# Antibody Fv variants against the Pseudomonas aeruginosa type 3 secretion system pilotin

The target was the type 3 secretion system pilotin of Pseudomonas aeruginosa.

Target sequence: QPAPMSPKVTVGGSVGGVSLQARQAQLRLRLYAVVQGRMQTIAERRYRVSGLPLRYAFDLEVDRLEGEALYLRTELSWVGVAAVQASAWQQVAAGVDERVRLVRRDCFPNCTAARPEERSGND

Starting Fv: VH: QVQLVQSGAEVKKPGASVKVSCKASGYTFTNGAMHWVRQAPGQGLEWMGRIYPLVGRAKYAPRLQDRVTMTRDTSTSTVYMELSSLRSEDTAVYYCARTHVGGDDFYWGQGTTVTVSS VL: DVVMTQSPLSLPVTLGQPASISCKSSQSLELEDIGHFLHWFQQRPGQSPRRLIYKASNRDSGVPDRFSGSGSGTDFTLKISRVEAEDVGVYYCMQNLRLPFTFGQGTRLEIK

The two are predicted to dock like this:
Amino acid sequence: QPAPMSPKVTVGGSVGGVSLQARQAQLRLRLYAVVQGRMQTIAERRYRVSGLPLRYAFDLEVDRLEGEALYLRTELSWVGVAAVQASAWQQVAAGVDERVRLVRRDCFPNCTAARPEERSGND
Amino acid sequence: QVQLVQSGAEVKKPGASVKVSCKASGYTFTNGAMHWVRQAPGQGLEWMGRIYPLVGRAKYAPRLQDRVTMTRDTSTSTVYMELSSLRSEDTAVYYCARTHVGGDDFYWGQGTTVTVSS
Amino acid sequence: DVVMTQSPLSLPVTLGQPASISCKSSQSLELEDIGHFLHWFQQRPGQSPRRLIYKASNRDSGVPDRFSGSGSGTDFTLKISRVEAEDVGVYYCMQNLRLPFTFGQGTRLEIK
């Protein structure tokens, strides 16, 4: 290992809250830090799944965590369909088993429009 | 259950230093951040800084950064706050408070009274 | 530093009546789709502070529903719908959007 690597903490947990009924889906997880009043994407993971729950993890260098808050946006879409079907937005913390409960859009499971209906992160 | 137990009251003269301890239990010590907040008699709360115990690095409020040092001992799950060049206006109750890294879930210690008098 | 200004600083209230505390910040505490980085703490006489409301409007676990928070941007309000004797204490708003974290001056709530 190069000498300058910082120790890491993990943000991780499970994603659930909807049934995929064996349908293939993609989960997109984006981790954000709030740094001096600004939102910054600091990591992204994508998973292809046919069932939930899914275990996810981000390994983060503590020295690079300059922000005082971490937030996670999770989006579920069907393989081959761009529209988000369910999502979640929540504050997260390292060292906590962070359960994500997806909230269905009103059009679930048949969303076809890419445009989100609600302000993200408010629930 | 999270528990933060702080060291006992201190009486100091101007120009001296004080080192307050905060022993943590009930959670994985290195998964959190430890903040220090002080409260002068009859006054409000002032955030002093925060340390990440996993790496031992801290950030301090600019008003205090030249006089405050935060350290930790992972083997005893204890954080220390040292304030040097004490002045009478440093008389206060000093609290440690824990959050998760990235969180805002403050859990407070019982407070440590530091009195600075000539 | 983000300056947090509370009003009133002293709030005598008759038992059973509502109370309202204002907190204004010198900079917006709203971050786009995320929410508001404004939190309310209660400090009962002789005790350590405890969080009541996080992110402007969310009650912490175990906080009675007579407490509510609202506001956006730079203007925030804590309301108590019916003040009870155990609500005596000092109430602080706090922001954690920018370092250093800063608190309001506090509002002392007393029963008159």
């Amino acid at each position: 290992q190069p000498a300058p690597m910082s120790p890491k903490v993990t943000v991780g947990g499970s994603v659930g809250g909807v049934s995929l009924q064996a349908r293939q889906a993609q989960l997109r997880l984006r981790l954000y830090a709030v740094v001096q009043g600004r939102m910054q994407t600091i990591a992204e993971r994508r998973y292809r799944v046919s069932g939930l729950p899914l275990r996810y993890a981000f390994d983060l260098e503590v020295d690079r965590l300059e922000g005082e808050a971490l937030y996670l946006r999770t989006e579920l879409s069907w393989v081959g369909v761009a529209a988000v079907q369910a999502s979640a937005w929540q504050q997260v913390a390292a060292g906590v088993d962070e359960r994500v409960r997806l909230v269905r859009r009103d059009c679930f499971p048949n969303c076809t429009a890419a445009r989100p209906e609600e302000r993200s992160g408010n629930d | 259950q999270v528990q933060l137990v702080q060291s006992g009251a201190e009486v100091k003269k101007p120009g001296a230093s004080v080192k307050v301890s905060c022993k943590a239990s009930g959670y994985t010590f290195t998964n959190g951040a430890m903040h220090w907040v002080r409260q002068a008699p009859g006054q409000g709360l002032e955030w002093m800084g925060r340390i990440y115990p996993l790496v031992g690095r801290a950030k301090y409020a600019p008003r205090l950064q030249d006089r405050v040092t935060m350290t930790r001992d992972t083997s005893t799950s204890t954080v220390y706050m040292e304030l040097s060049s004490l002045r009478s206006e440093d008389t206060a109750v000093y609290y440690c408070a824990r959050t998760h890294v990235g969180g805002d879930d403050f859990y407070w210690g019982q407070g440590t009274t530091v009195t600075v008098s000539s | 530093d983000v300056v947090m200004t509370q009003s009133p600083l002293s709030l005598p209230v008759t038992l059973g009546q509502p109370a309202s505390i204002s907190c204004k910040s010198s900079q917006s505490l709203e971050l786009e789709d995320i929410g508001h980085f404004l939190h309310w703490f209660q400090q009962r006489p002789g005790q350590s502070p405890r969080r009541l409301i996080y992110k402007a409007s969310n009650r912490d676990s175990g906080v009675p529903d007579r407490f509510s928070g609202s506001g956006s941007g730079t203007d925030f309000t804590l309301k108590i719908s019916r003040v009870e004797a155990e609500d005596v204490g000092v109430y602080y708003c706090m922001q954690n959007l920018r370092l250093p974290f800063t608190f309001g001056q506090g509002t002392r709530l007393e029963i008159k």

Every structure here was computed, and every binding outcome is a prediction from a modeled interface, not a measurement.

## The contacts around target E68 and Y71

The first candidate was LC K55Q + LC F101N (HC and LC mark the binder's heavy and light chains, each numbered sequentially). LC K55 had hydrogen-bonded to target Y71 and Q91, and LC F101 had rested against target E68. The pair was predicted to be neutral, leaving the starting Fv as the incumbent. Both positions largely lost contact, but HC H35 and HC R50 gained hydrogen bonds that may have compensated.

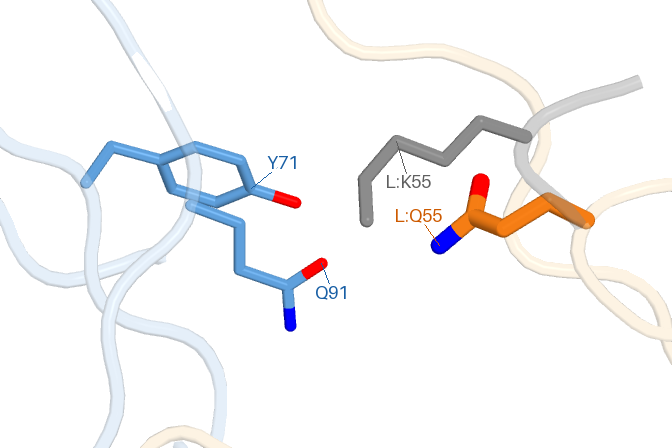
LC K55Q near target Y71 and Q91, with the old side chain in gray, the new one in orange and target residues in blue. These views use one predicted model apiece and draw its polar contacts as dashes; only those that persist from model to model count as bonds in the text.

HC R50N + LC L99H changed two neighbors of target E68: the arginine had formed a salt bridge with it, while the leucine had touched it and bonded to target Q36 through its backbone. Predicted binding was about the same. Both new residues hydrogen-bonded to target E68, suggesting that neutral donors could stand in for the charge pair.

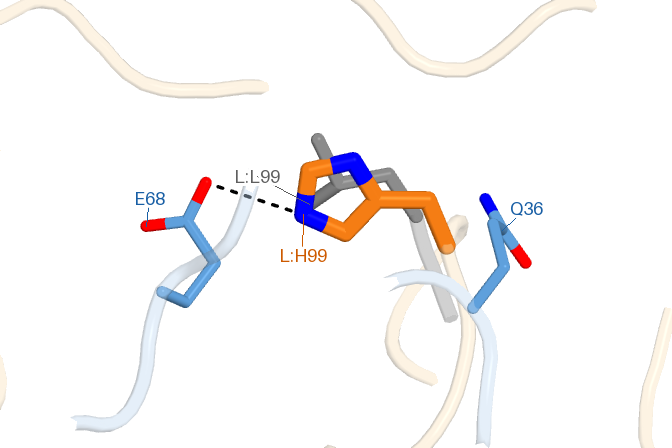
LC L99H beside target Q36 and E68.

Next came HC Y52L + HC H100R, where the tyrosine had lain against target V62 and the histidine against target A93 and V96. These edits were predicted to be neutral. HC L52 hardly reached its partner, but HC R100 kept both contacts, probably through the nonpolar stretch of its side chain.

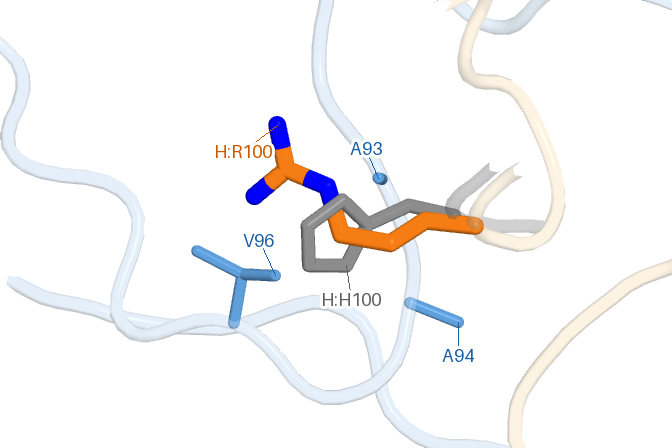
HC H100R with target A93, A94 and V96.

## CDR-H3 and the flanking loops

In HC G102I + HC D104N, the glycine had made backbone hydrogen bonds with target L70 and Q91, and the aspartate had only grazed the latter. Predicted binding was weaker. The Fv could not be placed reliably, so the cause was uncertain, though a branched side chain may fit poorly where the backbones meet.

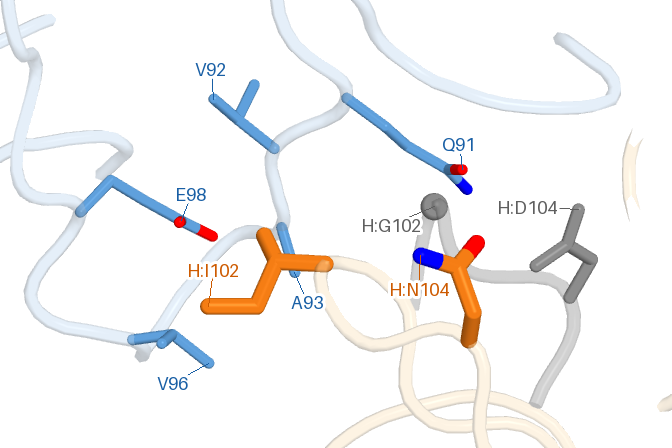
HC G102I + HC D104N near target Q91, V92 and A93, with the old binder laid onto the new pose.

HC G103H + LC I34Y + LC F37V involved both chains. HC G103 had skimmed target E68, Q91 and A93, LC I34 had nestled among target M39, Y71 and W89, and LC F37 had covered target V34 and Y71. The combination was predicted to weaken binding greatly. No dependable pose emerged, and the loss could not be assigned to one edit.

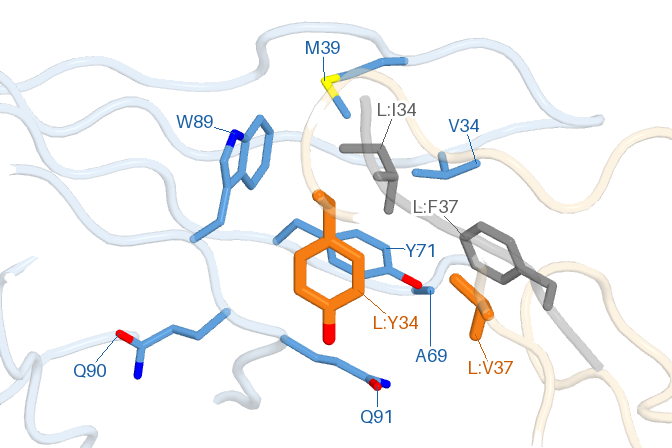
LC I34Y + LC F37V with target V34, M39, Y71 and W89.

Another triple followed, HC V55K + LC I34L + LC L99Y. The valine had touched target P7 and V62, the isoleucine target M39, Y71 and W89, and the leucine target Q36 and E68. Predicted binding was far weaker. With no trustworthy pose, added charge or bulk at close contacts was only a possible explanation.

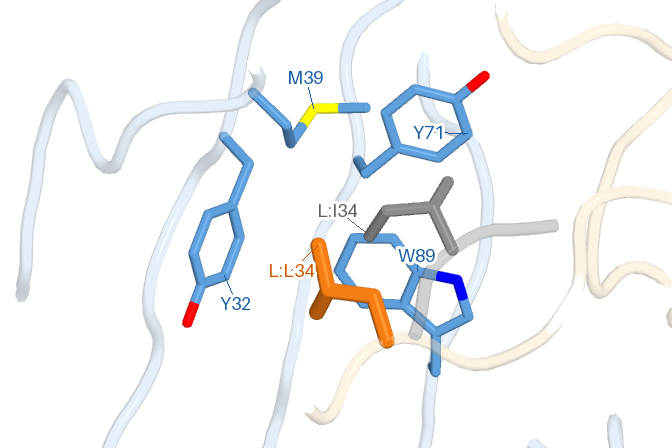
LC I34L among target Y32, M39, Y71 and W89.

HC R50H + HC K59Y replaced the arginine paired with target E68 and a lysine bonded to the backbone of target E66. This candidate was predicted to be deleterious. The Fv sat differently, with HC H50 making no lasting contact and HC Y59 against target Q91. Removing two positive charges may have loosened its hold on the acidic loop.

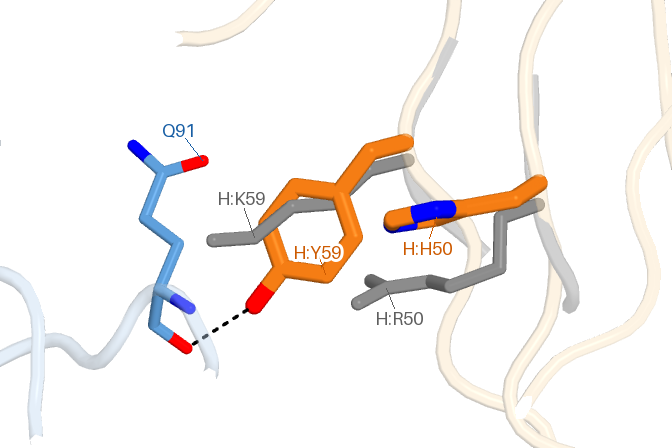
HC R50H + HC K59Y and target Q91, with the old binder laid onto the new pose.

HC H100F + LC I34Y put larger rings where the histidine had met target A93 and V96 and the isoleucine target M39, Y71 and W89. The edits were predicted to weaken binding, and the pose was unresolved. Both candidates carrying LC I34Y had fared poorly, hinting that tyrosine was too bulky there, although neither isolated it.

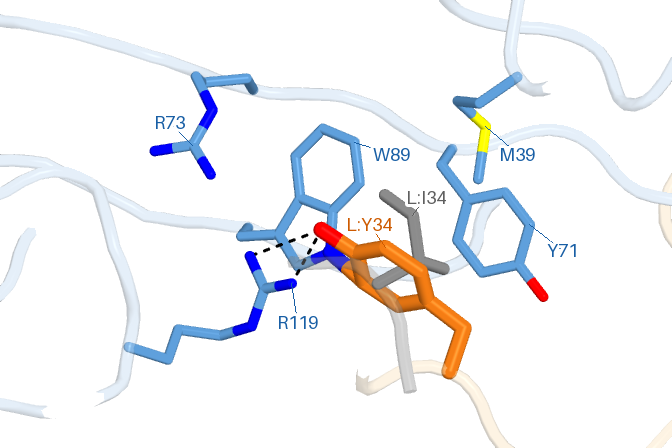
LC I34Y near target M39, Y71, R73 and W89.

In HC G102K + LC K55Q + LC L99T, the glycine had bonded to target L70 and Q91, the lysine to target Y71 and Q91, and the leucine's backbone to target Q36. Predicted binding hardly changed. In a shifted pose, HC K102 formed a salt bridge with target E98 and LC T99 added a hydrogen bond to target Q36. These may have offset the losses, so glycine was not indispensable.

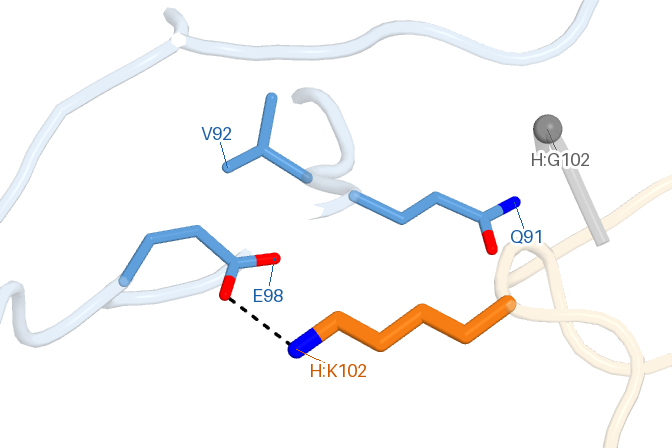
HC G102K with target Q91, V92 and E98, with the old binder laid onto the new pose.

HC Y52D + LC F37V removed two aromatic rings, the first from target V62 and the second from target V34 and Y71. The result was predicted to be neutral. HC D52 paired with target R101 and LC V37 had no consistent partner, but the pose was different, so this said little about tolerance in the original arrangement.

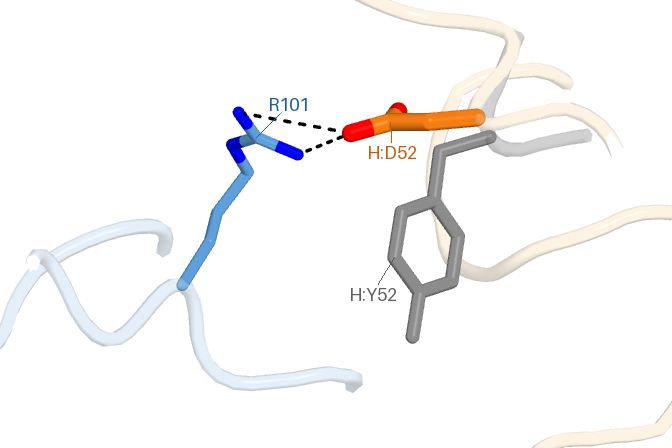
HC Y52D and target R101, with the old binder laid onto the new pose.

LC D33T + LC I34D altered the aspartate whose backbone had bonded to target W89 and the isoleucine lying on target M39, Y71 and W89. Predicted binding was weaker. The Fv adopted another pose, in which LC T33 was disengaged and LC D34 merely brushed target R30, Y32 and R73. A carboxylate was probably costly to bury on the original hydrophobic patch.

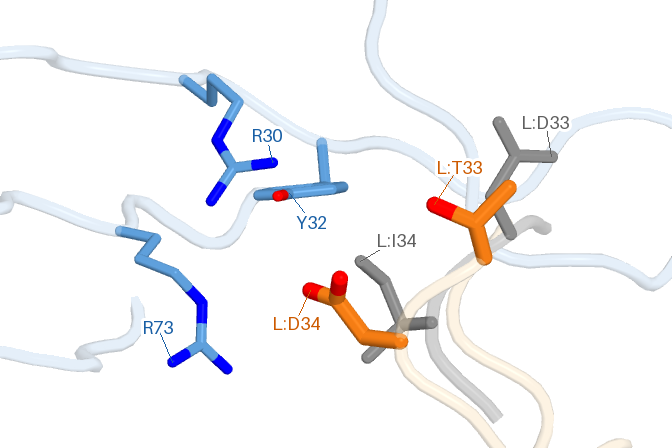
LC D33T + LC I34D near target R30, Y32 and R73, with the old binder laid onto the new pose.

## The surfaces around target V62 and W89

HC V101I + LC L99I made two conservative edits. HC V101 had touched target A94 and shared a backbone hydrogen bond with it, while LC L99 had contacted target Q36 and E68. The pair was predicted to strengthen binding greatly and became the incumbent. HC I101 kept the backbone bond and reached target V9 and V62, whereas LC I99 repeated the leucine's contacts. The extra methylene on HC I101 plausibly filled a nonpolar gap, although neither edit was tested alone.

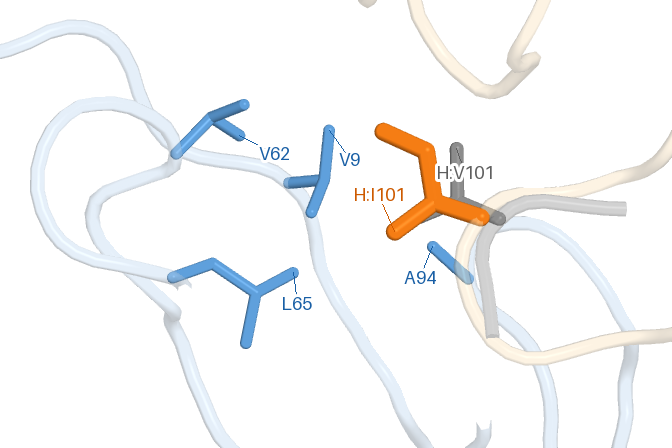
HC V101I with target V9, V62, L65 and A94.

On that background came HC V55N + LC I34V. The HC valine had leaned on target P7, V62 and D63, and the LC isoleucine on target M39, Y71 and W89. This was predicted to be deleterious. HC N55 hydrogen-bonded to target D63 and LC V34 kept the same partners, but HC Y52 lost its hold on target L65 and G67. Disturbance within CDR-H2 may have outweighed the new bond.

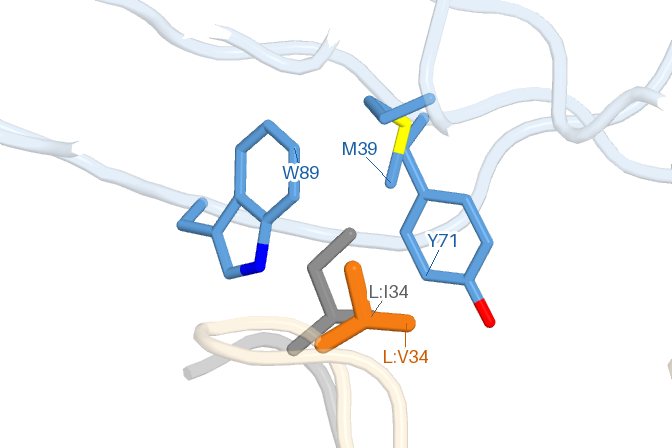
LC I34V against target M39, Y71 and W89.

HC L54A + LC E32P shortened a leucine that had covered target P7, K8 and V62, and replaced a glutamate in marginal contact with target M39 and R119. Predicted binding was weaker. HC A54 retained only target V62, LC P32 met target S120, and HC I101 lost target V9. Either reduced packing or proline's backbone constraint could have been responsible.

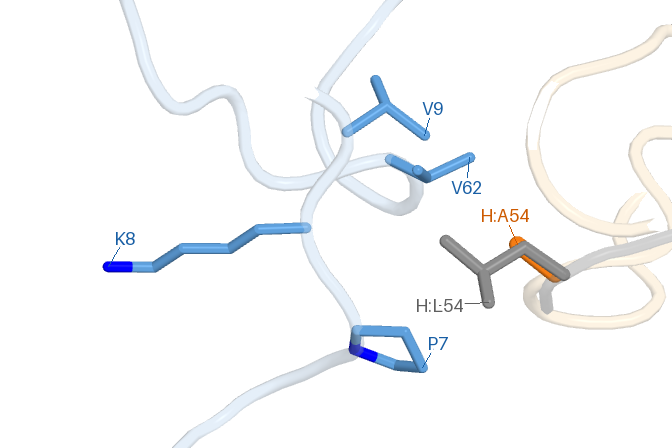
HC L54A near target P7, K8, V9 and V62.

In HC D104S + LC I34V, the aspartate had scarcely reached target Q91, and the isoleucine had occupied its patch at target M39, Y71 and W89. The edits were predicted to be neutral. Both replacements kept those contacts. Valine thus seemed tolerable here, pointing tentatively to HC V55N as the liability in the earlier pairing.

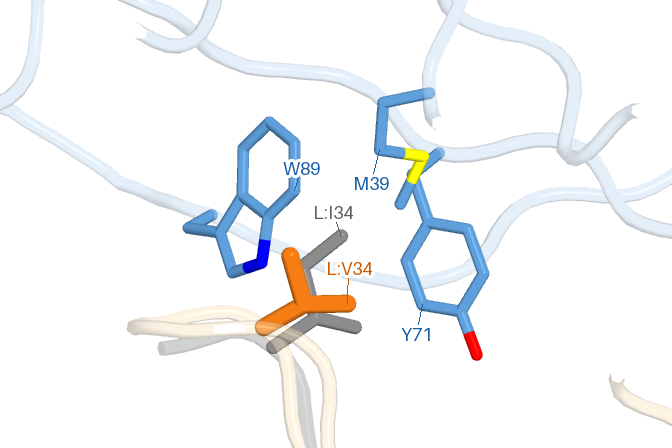
LC I34V with target M39, Y71 and W89.

## CDR-H2 and CDR-L1

HC Y52R + HC V55N + LC D33E came next. The tyrosine had touched target V62 and L65 and bonded to the backbone of target G67. The valine had met target P7, V62 and D63, and the aspartate had grazed target W89. Predicted binding was stronger, and all three edits entered the incumbent.

HC R52 hydrogen-bonded to the backbones of target L65 and G67, HC N55 bonded to target D63 while touching target V62, and LC E33 stayed peripheral. Arginine offers several donors to exposed carbonyls, and may have taken over from HC R57, which lost its backbone bonds to this stretch. The value of HC V55N apparently depended on its neighbors.

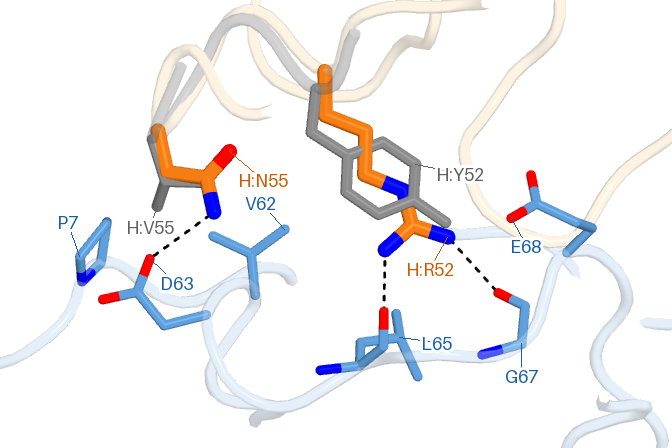
HC Y52R + HC V55N along target V62, D63, L65 and G67.

LC L31S + LC I34L changed the leucine on target V34 and M39 together with the isoleucine on target M39, Y71 and W89. The pair was predicted to weaken binding. LC L34 kept its patch and added contacts, but LC S31 only skimmed target G37, and LC F37 lost target V34. A small polar serine probably left too much nonpolar surface uncovered.

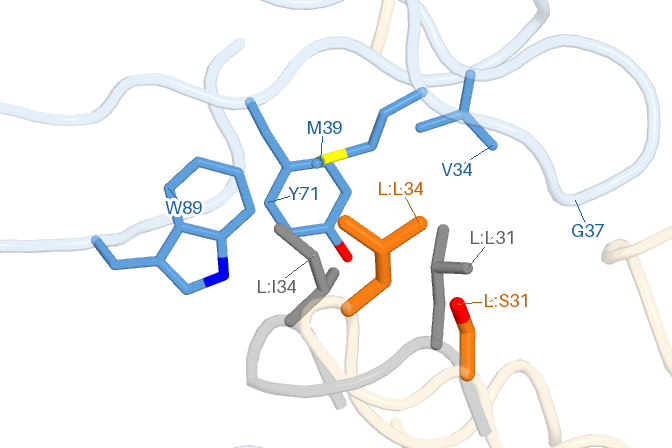
LC L31S + LC I34L near target V34, G37, M39, Y71 and W89.

HC L54A + HC R57K revisited the leucine on target P7, K8 and V62, along with an arginine that by then hardly reached target D63. This candidate was predicted to be slightly beneficial and became the incumbent. HC K57 formed a salt bridge with target D63, and both HC A54 and HC R52 touched target V62. The charge pair may have repaid the lost leucine packing, a compensation the earlier HC L54A candidate lacked.

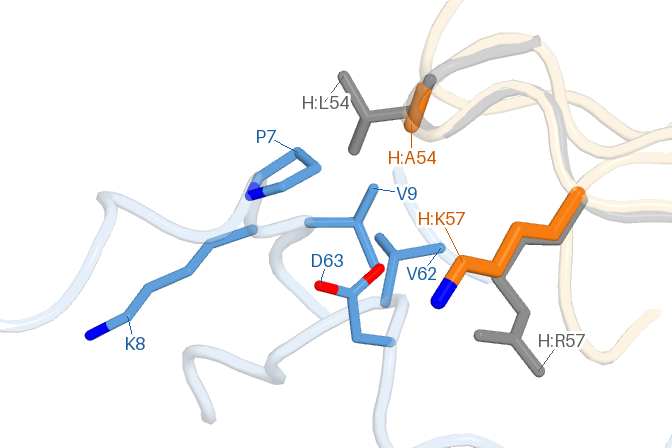
HC L54A + HC R57K with target P7, K8, V62 and D63.

LC L31F + LC E33W + LC I34K reworked CDR-L1, where the leucine had touched target V34 and M39, the glutamate target W89, and the isoleucine target M39, Y71 and W89. Predicted binding was essentially unchanged, so the incumbent stayed. LC K34 turned toward target G121, N122 and D123, while LC F31 and LC W33 between them covered target V34, M39 and W89. The rings may have substituted for the isoleucine.

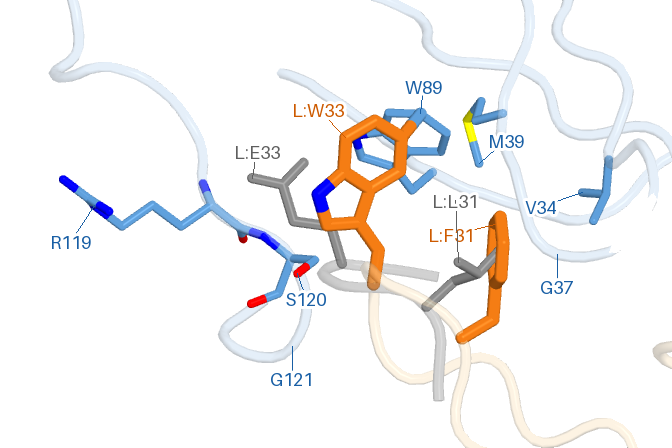
LC L31F + LC E33W near target V34, M39, W89 and S120.

## The whole interface

The best design overall carried HC Y52R + HC L54A + HC V55N + HC R57K + HC V101I + LC D33E + LC L99I. Its predicted binding was far stronger than that of the starting Fv, and its interface was modeled with confidence.

Final Fv: VH: QVQLVQSGAEVKKPGASVKVSCKASGYTFTNGAMHWVRQAPGQGLEWMGRIRPANGKAKYAPRLQDRVTMTRDTSTSTVYMELSSLRSEDTAVYYCARTHIGGDDFYWGQGTTVTVSS VL: DVVMTQSPLSLPVTLGQPASISCKSSQSLELEEIGHFLHWFQQRPGQSPRRLIYKASNRDSGVPDRFSGSGSGTDFTLKISRVEAEDVGVYYCMQNLRIPFTFGQGTRLEIK

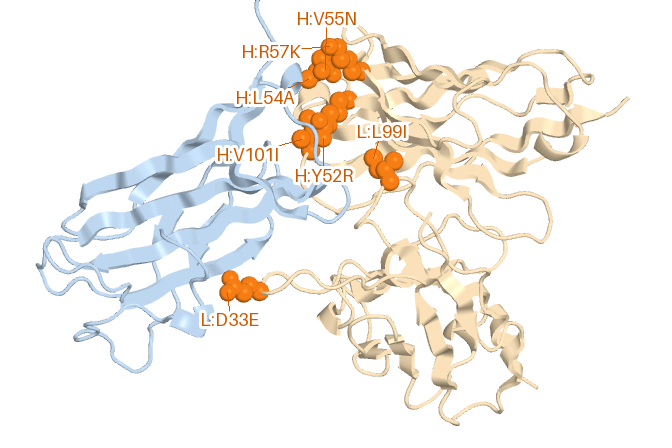
The final complex, with the target in pale blue, the binder in pale orange and side chains that differ from the start as orange spheres.

In CDR-H3, the predictions favored backbone pairing supported by nonpolar packing. HC I101 bonded to target A94 and reached target V9, while HC G102 lay close enough to bond to target L70 and Q91. The largest predicted gain came when isoleucine arrived at both HC 101 and LC 99, the latter beside target Q36 and E68.

Along target V62 to E68, they favored positive charges and hydrogen-bond donors: HC R50 and HC K59 for target E68, HC N55 and HC K57 for target D63, and HC R52 for the backbone between them. The patch of target V34, M39, Y71 and W89 was best served by hydrophobic side chains at LC 31, 34 and 37, with LC K55 bonding at its edge.

The predictions argued against removing HC R50 and HC K59 together, and against candidates with isoleucine at HC 102, serine at LC 31, or aspartate or tyrosine at LC 34. Since every candidate combined edits, these preferences were inferences, and the same edit could fare differently with different partners.